# Side-chain replacements in a minibinder for adenylate kinase

The target is adenylate kinase from Bacilli.

Target sequence: MDYIFLSGIHGVGKSTLANKINNEFQIFQISVSDLIRQTGKKIGEKQKNTSDITNNQLLWKNELNNLPVGNKLLILDGHFSLLDKTRKIVPLSFSTFDGTNMKKIILKKENPKIIQERLSSRDGVFYSVEELTNFQQAEEERANLYSKISSIPIFTYDSDAYFYDLIKFIQE

Starting binder, the first reference: MTQEERDLIRLREAYIEGMDRKGTYTDEQMDEVIEEILSRVPDFSDELKNAIVEFVELVVRWR

Modelled complex:
Amino acid sequence: MDYIFLSGIHGVGKSTLANKINNEFQIFQISVSDLIRQTGKKIGEKQKNTSDITNNQLLWKNELNNLPVGNKLLILDGHFSLLDKTRKIVPLSFSTFDGTNMKKIILKKENPKIIQERLSSRDGVFYSVEELTNFQQAEEERANLYSKISSIPIFTYDSDAYFYDLIKFIQE
Amino acid sequence: MTQEERDLIRLREAYIEGMDRKGTYTDEQMDEVIEEILSRVPDFSDELKNAIVEFVELVVRWR
């Protein structure tokens, strides 16, 4: 299943950007987190053995391939780095995406102060502007490195002024 | 019902419980949920227990 990966830290505005893209052409959007949750709901429907379930990475990748995408563009949103229990930035292994068909990367960026306001007002979560700057920089670095190593084109979207350049990038 | 079928049902229930607090999991909540789930399946192999732990971590961390 071919897809575009929409990367960006929590609060960056990925859903708003995806909705804007959907106004130009039909997309099927799902987060990696929601895709993983779908695998949990389907345990036991096709499997006969618990050994078929011990590899959660295989489960969500199989679910990705079974999505009812039709003729729509599949956009999988997520990120290339995570926060651990101590708020330390931990890069995902690049093997995380092995066996998938990522065609392009969109990196959504935003002013850290705007991200802070969104997280506070919508989710009741507080990070300092410095923390959010560091999180976003780490995500940008990891996304760019993955793009380089995997030869997957990347587009950095940091202003709505570039929206139609983004649409051209998606269509290429 | 076979033991494998019973274990699949129990594993499915563990996965569903692990995702029930969507969007509200803190790291402390994640650890508490994992500990509670694992207490109900003490007879599961280390492989199944690790699969449950990994699933909850993926759900929380990739939100």

All structures and binding outcomes here are computed, not measured.

## 1. L8Q

Does L8Q make this a better binder?

Result: No, it is predicted to be far worse. In the reference, Leu8 on binder helix 1 rests against target Gln47, Lys48, Asn49 and Thr50. With glutamine, no reliable bound arrangement emerges. Although these target residues are polar, their backbone and side-chain carbons probably suit a nonpolar partner.

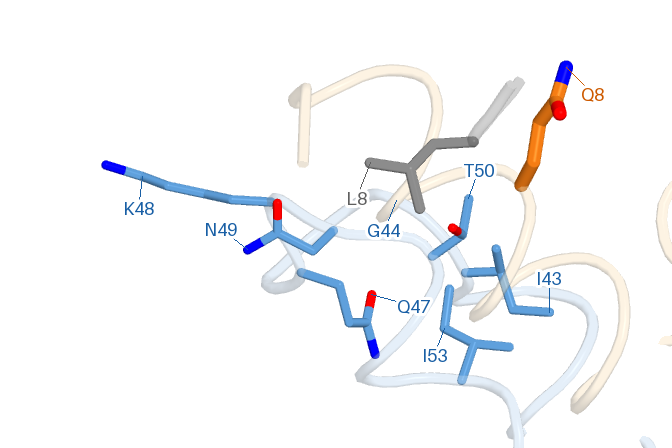
L8Q overlaid on the reference pose near target Gln47 to Thr50, with the old side chain gray, the new orange and target residues blue. These views use one predicted model apiece and draw its polar contacts as dashes; some don't hold up in repeat predictions, and the text doesn't count them.

## 2. Y15L

Is the Y15L variant going to bind the target worse?

Result: Yes, worse in the prediction. Tyr15 on binder helix 1 lies against target Gly40 and Ile43 and hydrogen-bonds to Asn56. The variant cannot be placed with confidence, perhaps because leucine lacks both the ring's reach and its hydroxyl.

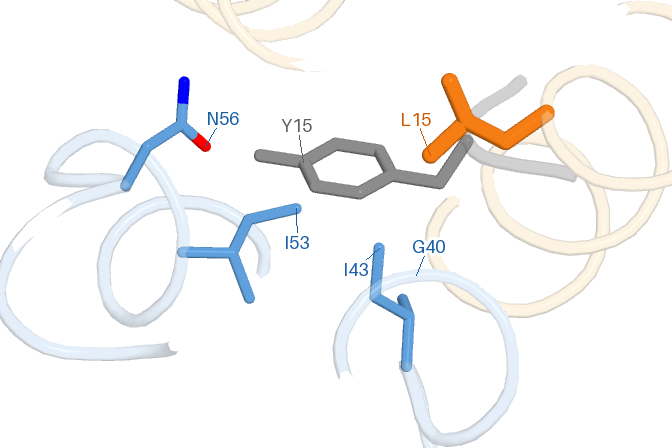
Y15L beside target Gly40, Ile43, Ile53 and Asn56.

## 3. L8F+E47D+R63Y

Does L8F+E47D+R63Y raise, lower or preserve binding?

Result: It lowers predicted binding greatly. Beforehand, binder Leu8 fits along target residues 47 to 50, Glu47 on binder helix 3 meets target Thr54, and the binder's terminal Arg63 only grazes the target. The variant has no dependable pose. Phenylalanine may be too bulky for position 8, but its effect is not isolated.

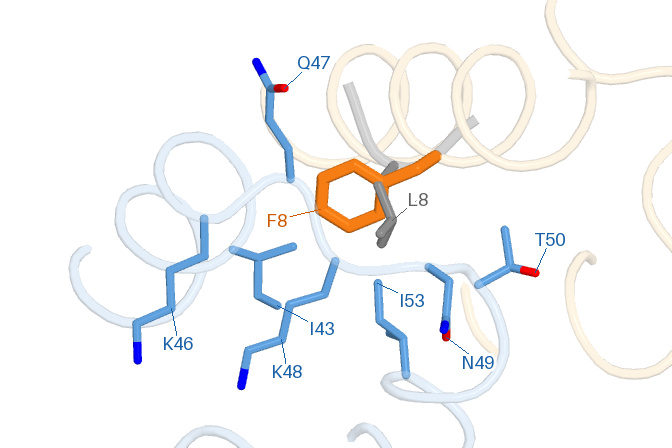
L8F near target Ile43, Lys48, Asn49 and Thr50.

## 4. M19K+E54N

If you try M19K+E54N, what outcome do you anticipate?

Result: A large predicted decline. Met19 on binder helix 1 contacts target Arg37, Gly40 and Lys41, while Glu54 on binder helix 3 hydrogen-bonds to target Asn56. The new contacts are uncertain. Adding positive charge beside two basic target residues may cause repulsion, though E54N could also contribute.

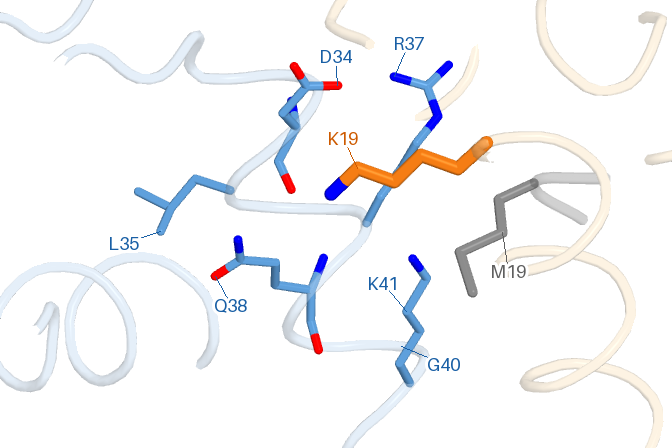
M19K overlaid on the reference pose near target Arg37, Gly40 and Lys41.

## 5. R12E

In the computational model, does R12E tighten or loosen the complex?

Result: It loosens the modelled complex considerably. Arg12 on binder helix 1 leans on target Ile43 and hydrogen-bonds to the backbone of target Lys41. Glutamate yields no convincing pose, despite the nearby positive lysine. Arginine's length and hydrogen-bond donors may matter more here than charge pairing.

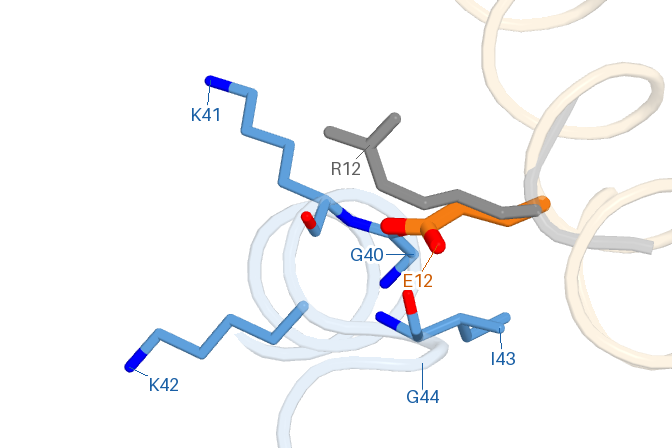
R12E overlaid on the reference pose near target Lys41 and Ile43.

## 6. Q29D

Does Q29D make this a better binder?

Result: Yes, it is predicted to, and this variant becomes the reference. Position 29, in a binder loop, makes no lasting target contact before or after. Binder Arg12 even loses its hydrogen bond to target Lys41, so the contacts do not explain the gain.

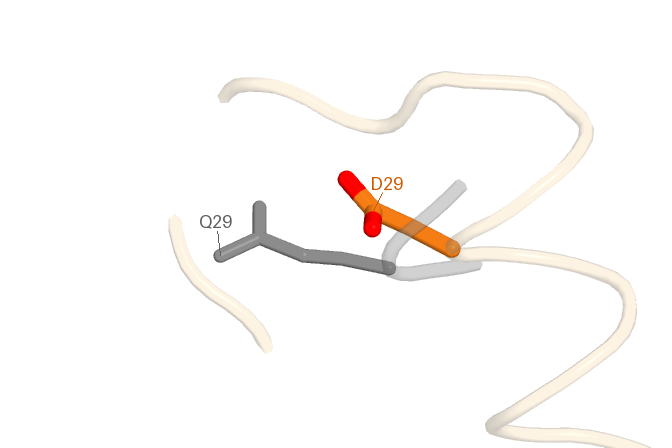
Q29D, with no target residue close enough to draw.

## 7. I16E

Is the I16E variant going to bind the target worse?

Result: Yes, predicted binding is worse. Ile16 on binder helix 1 sits against target Lys41, which glutamate hardly reaches. No salt bridge appears, suggesting that this lysine serves better as a hydrocarbon surface than as a charge partner.

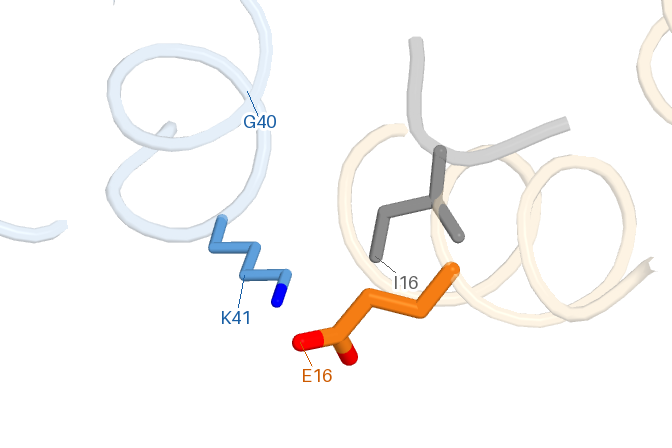
I16E beside target Gly40 and Lys41.

## 8. D7N+L48K

Does D7N+L48K raise, lower or preserve binding?

Result: It sharply lowers predicted binding, leaving no trustworthy pose. In the reference, Asp7 on binder helix 1 only brushes target Thr50, whereas Leu48 on binder helix 3 presses against it. Putting a charge into that nonpolar contact is the likelier cause, but neither replacement is tested alone.

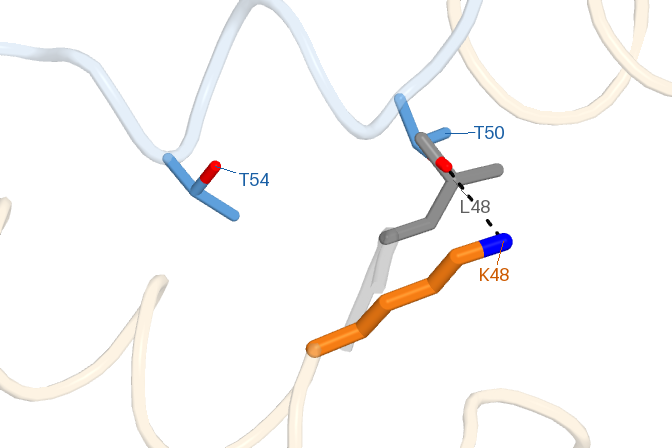
L48K beside target Thr50 and Thr54.

## 9. I16M+M19F+R61M

If you try I16M+M19F+R61M, what outcome do you anticipate?

Result: A predicted improvement, and all three enter the reference. Binder Met16 keeps the contact with target Lys41 and adds Gly40. Binder Phe19 lies against target Ser33 and Arg37, where methionine has a backbone hydrogen bond to Arg37. Met61 on binder helix 3 retains contact with target Leu82 and a backbone hydrogen bond to His79, and adds Leu92.

Elsewhere, binder Lys22 gains a hydrogen bond to target Ser33, binder Asp29 a salt bridge to target Lys85, and binder Leu58 a contact with target Trp60. Broader nonpolar packing plausibly helps, though no single replacement can take the credit.

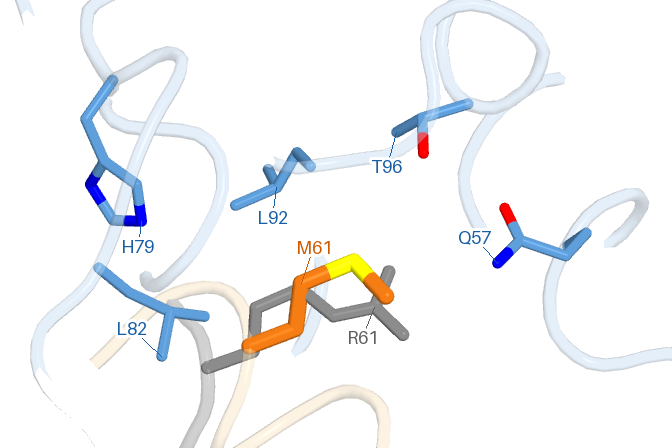
R61M near target His79, Leu82 and Leu92.

## 10. R12L+W62R

In the computational model, does R12L+W62R tighten or loosen the complex?

Result: It loosens the modelled complex greatly. Trp62 on binder helix 3 fills a largely hydrophobic pocket that includes target Phe5, Val32, Ile36, Leu92 and Phe97. Binder Arg12 now hydrogen-bonds to the backbone of target Ile43. The variant has no credible placement. Arginine probably suits the pocket poorly, and leucine's side chain cannot supply that hydrogen bond.

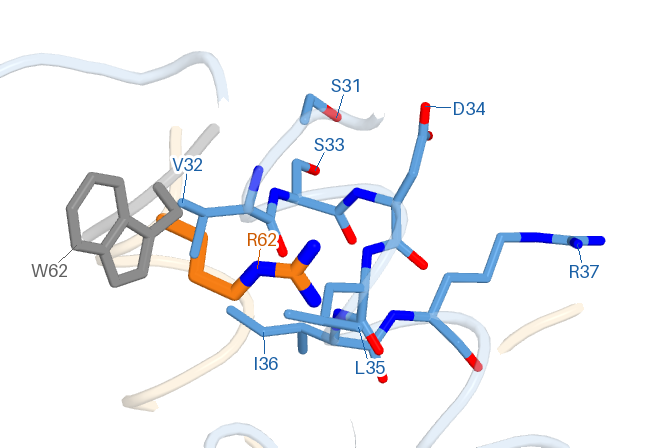
W62R overlaid on the reference pose near target Val32, Ser33 and Ile36.

## 11. E4N+E54Y

Does E4N+E54Y make this a better binder?

Result: No, a far worse one in the prediction. Glu4 on binder helix 1 hydrogen-bonds to target Thr50, including its backbone; the shorter asparagine bonds to target Asn49 instead. Binder Tyr54 settles against target Asn56, which glutamate only skims. The pose shifts, and binder Tyr15 loses target Ile43 and Asn56. The two tyrosines may compete, or the lost Thr50 bonds may let the helix slip.

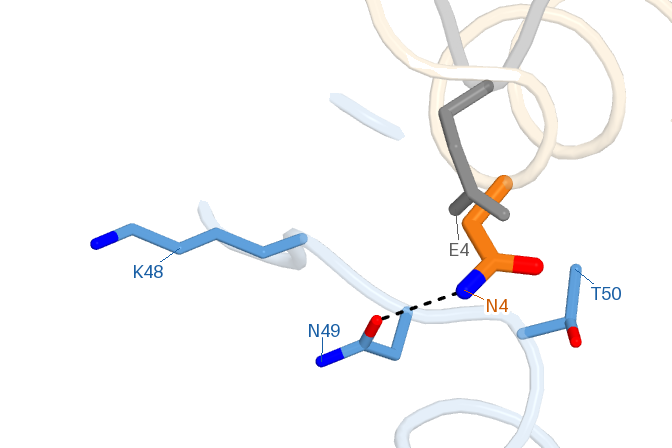
E4N beside target Lys48, Asn49 and Thr50.

## 12. F19T+F55S

Is the F19T+F55S variant going to bind the target worse?

Result: Yes, it is expected to bind worse. Phe55 on binder helix 3 covers target Ile36, Gly40 and Asn56, whereas serine makes only glancing contact. Binder position 19 trades target Ser33 and Arg37 for Ile36. The binder shifts, gaining salt bridges to target Arg37 and Lys85 but losing hydrogen bonds to Thr50. The new charge pairs apparently cannot replace the aromatic packing.

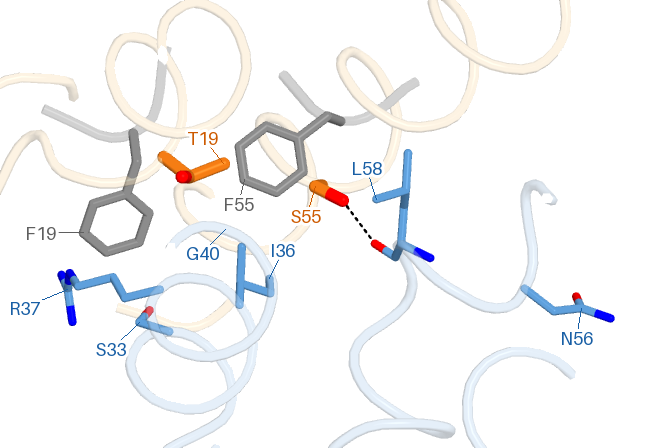
F19T+F55S near target Ser33, Ile36, Arg37, Gly40 and Asn56.

## 13. F44L

Does F44L raise, lower or preserve binding?

Result: It lowers predicted binding. Neither side chain at this binder loop position holds a target contact, yet the pose moves and binder Leu11 leaves target Ile43 and Ile53. The effect looks indirect, perhaps through how the binder's helices fit together.

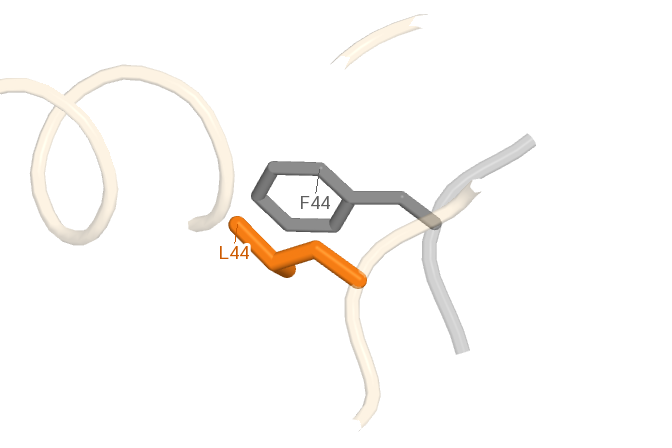
F44L, with no target residue close enough to draw.

## 14. L11M

If you try L11M, what outcome do you anticipate?

Result: A large predicted decline. Methionine on binder helix 1 touches target Ile43 and Ile53, just as leucine does. However, binder Tyr15 loses target Asn56 and binder Met16 loses target Gly40, while some contacts form elsewhere. The longer, unbranched side chain may disturb how the helix sits.

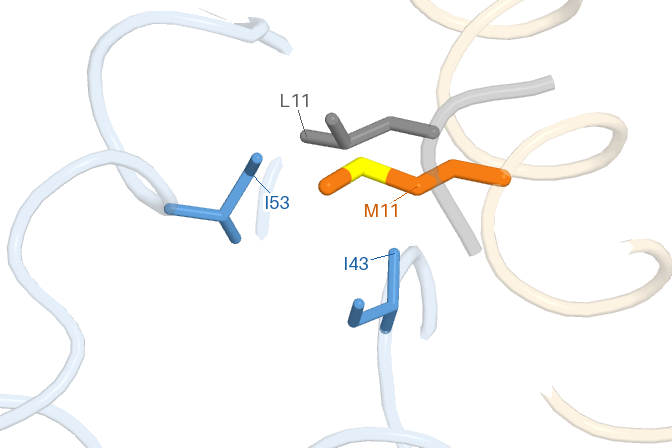
L11M beside target Ile43 and Ile53.

## 15. L48F

In the computational model, does L48F tighten or loosen the complex?

Result: It loosens the modelled complex. Binder Phe48 keeps leucine's contact with target Thr50 and adds Thr54, but binder Glu4 loses its hydrogen bonds to Thr50 and binder Leu8 leaves target Lys48. The larger ring seems to gain contact at its neighbors' expense.

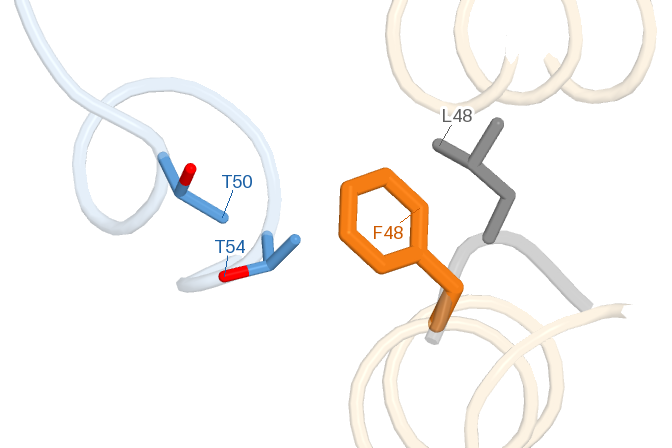
L48F beside target Thr50 and Thr54.

## 16. K22L

Does K22L make this a better binder?

Result: Yes, in the prediction it does, and it joins the reference. Lys22 on binder helix 1 hydrogen-bonds to target Ser33, while leucine has no persistent target contact. The contacts do not readily explain the gain, though removing positive charge near a basic target surface might help.

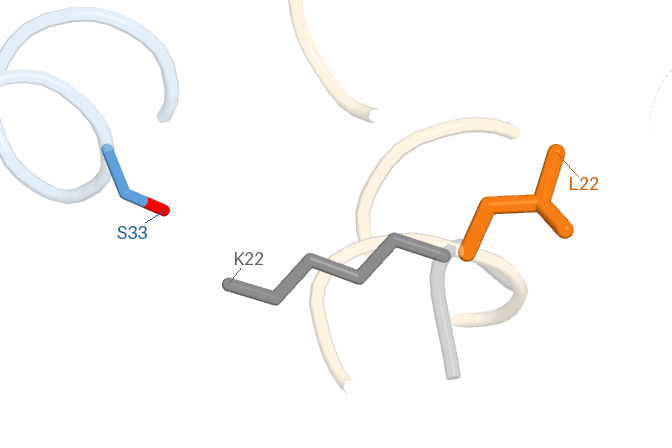
K22L beside target Ser33.

## 17. A51T+F55Y

Is the A51T+F55Y variant going to bind the target worse?

Result: No, it is predicted to bind better, and both replacements are kept. On binder helix 3, Thr51 retains alanine's backbone hydrogen bond to target Asn56. Binder Tyr55 preserves the ring's contacts with target Ile36, Gly40 and Asn56 and adds a hydrogen bond to the Ile36 backbone. That bond plausibly helps, but the two effects are not separated.

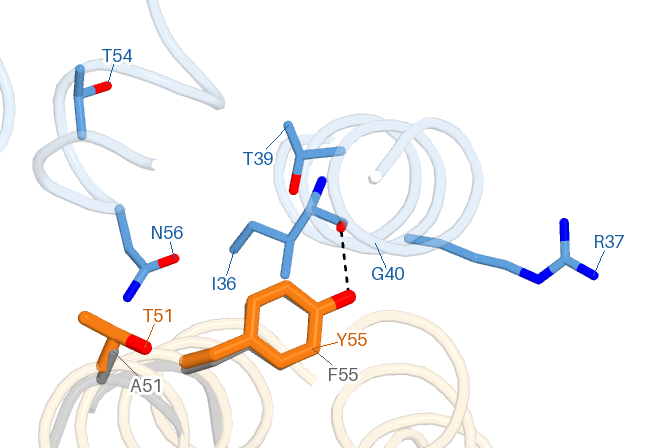
A51T+F55Y near target Ile36, Gly40 and Asn56.

## What this target wants

The best design is variant 17, carrying I16M+M19F+K22L+Q29D+A51T+F55Y+R61M. It has a confidently modelled interface and is predicted to bind far better than the start.

Final sequence: MTQEERDLIRLREAYMEGFDRLGTYTDEDMDEVIEEILSRVPDFSDELKNTIVEYVELVVMWR

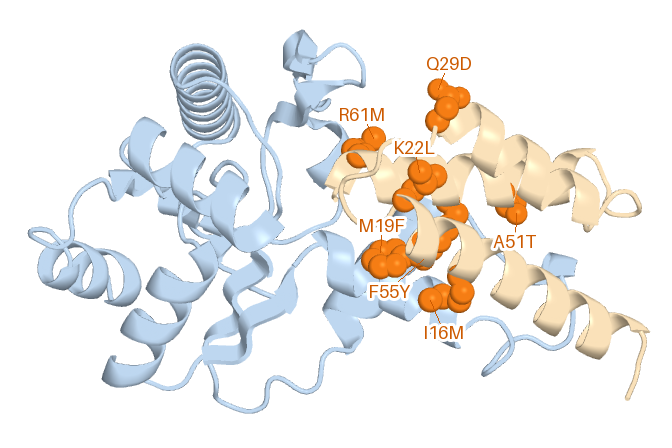
The final complex, with the target pale blue, the binder pale orange and side chains that differ from the start as orange spheres.

On binder helix 1, the predictions favor Leu8 along target residues 47 to 50, Leu11 against target Ile43 and Ile53, Arg12 reaching the target backbone, Tyr15 bonded to target Asn56, and a nonpolar residue at 16. Evidence from combined replacements also supports binder Glu4 at target Thr50, aromatic rings at 19 and 55, leucine at 48, and Met61 beside the pocket-filling Trp62. Binder Leu22, Asp29 and Phe44 are favored for less evident reasons.

The predictions disfavor charges at binder packing positions 16, 19, 48 and 62, small polar residues in place of the rings, and extra bulk at 8 or 48, although several of these changes are seen only in combination. Above all, they favor added packing that leaves the hydrogen bonds to target Thr50 and Asn56 in place.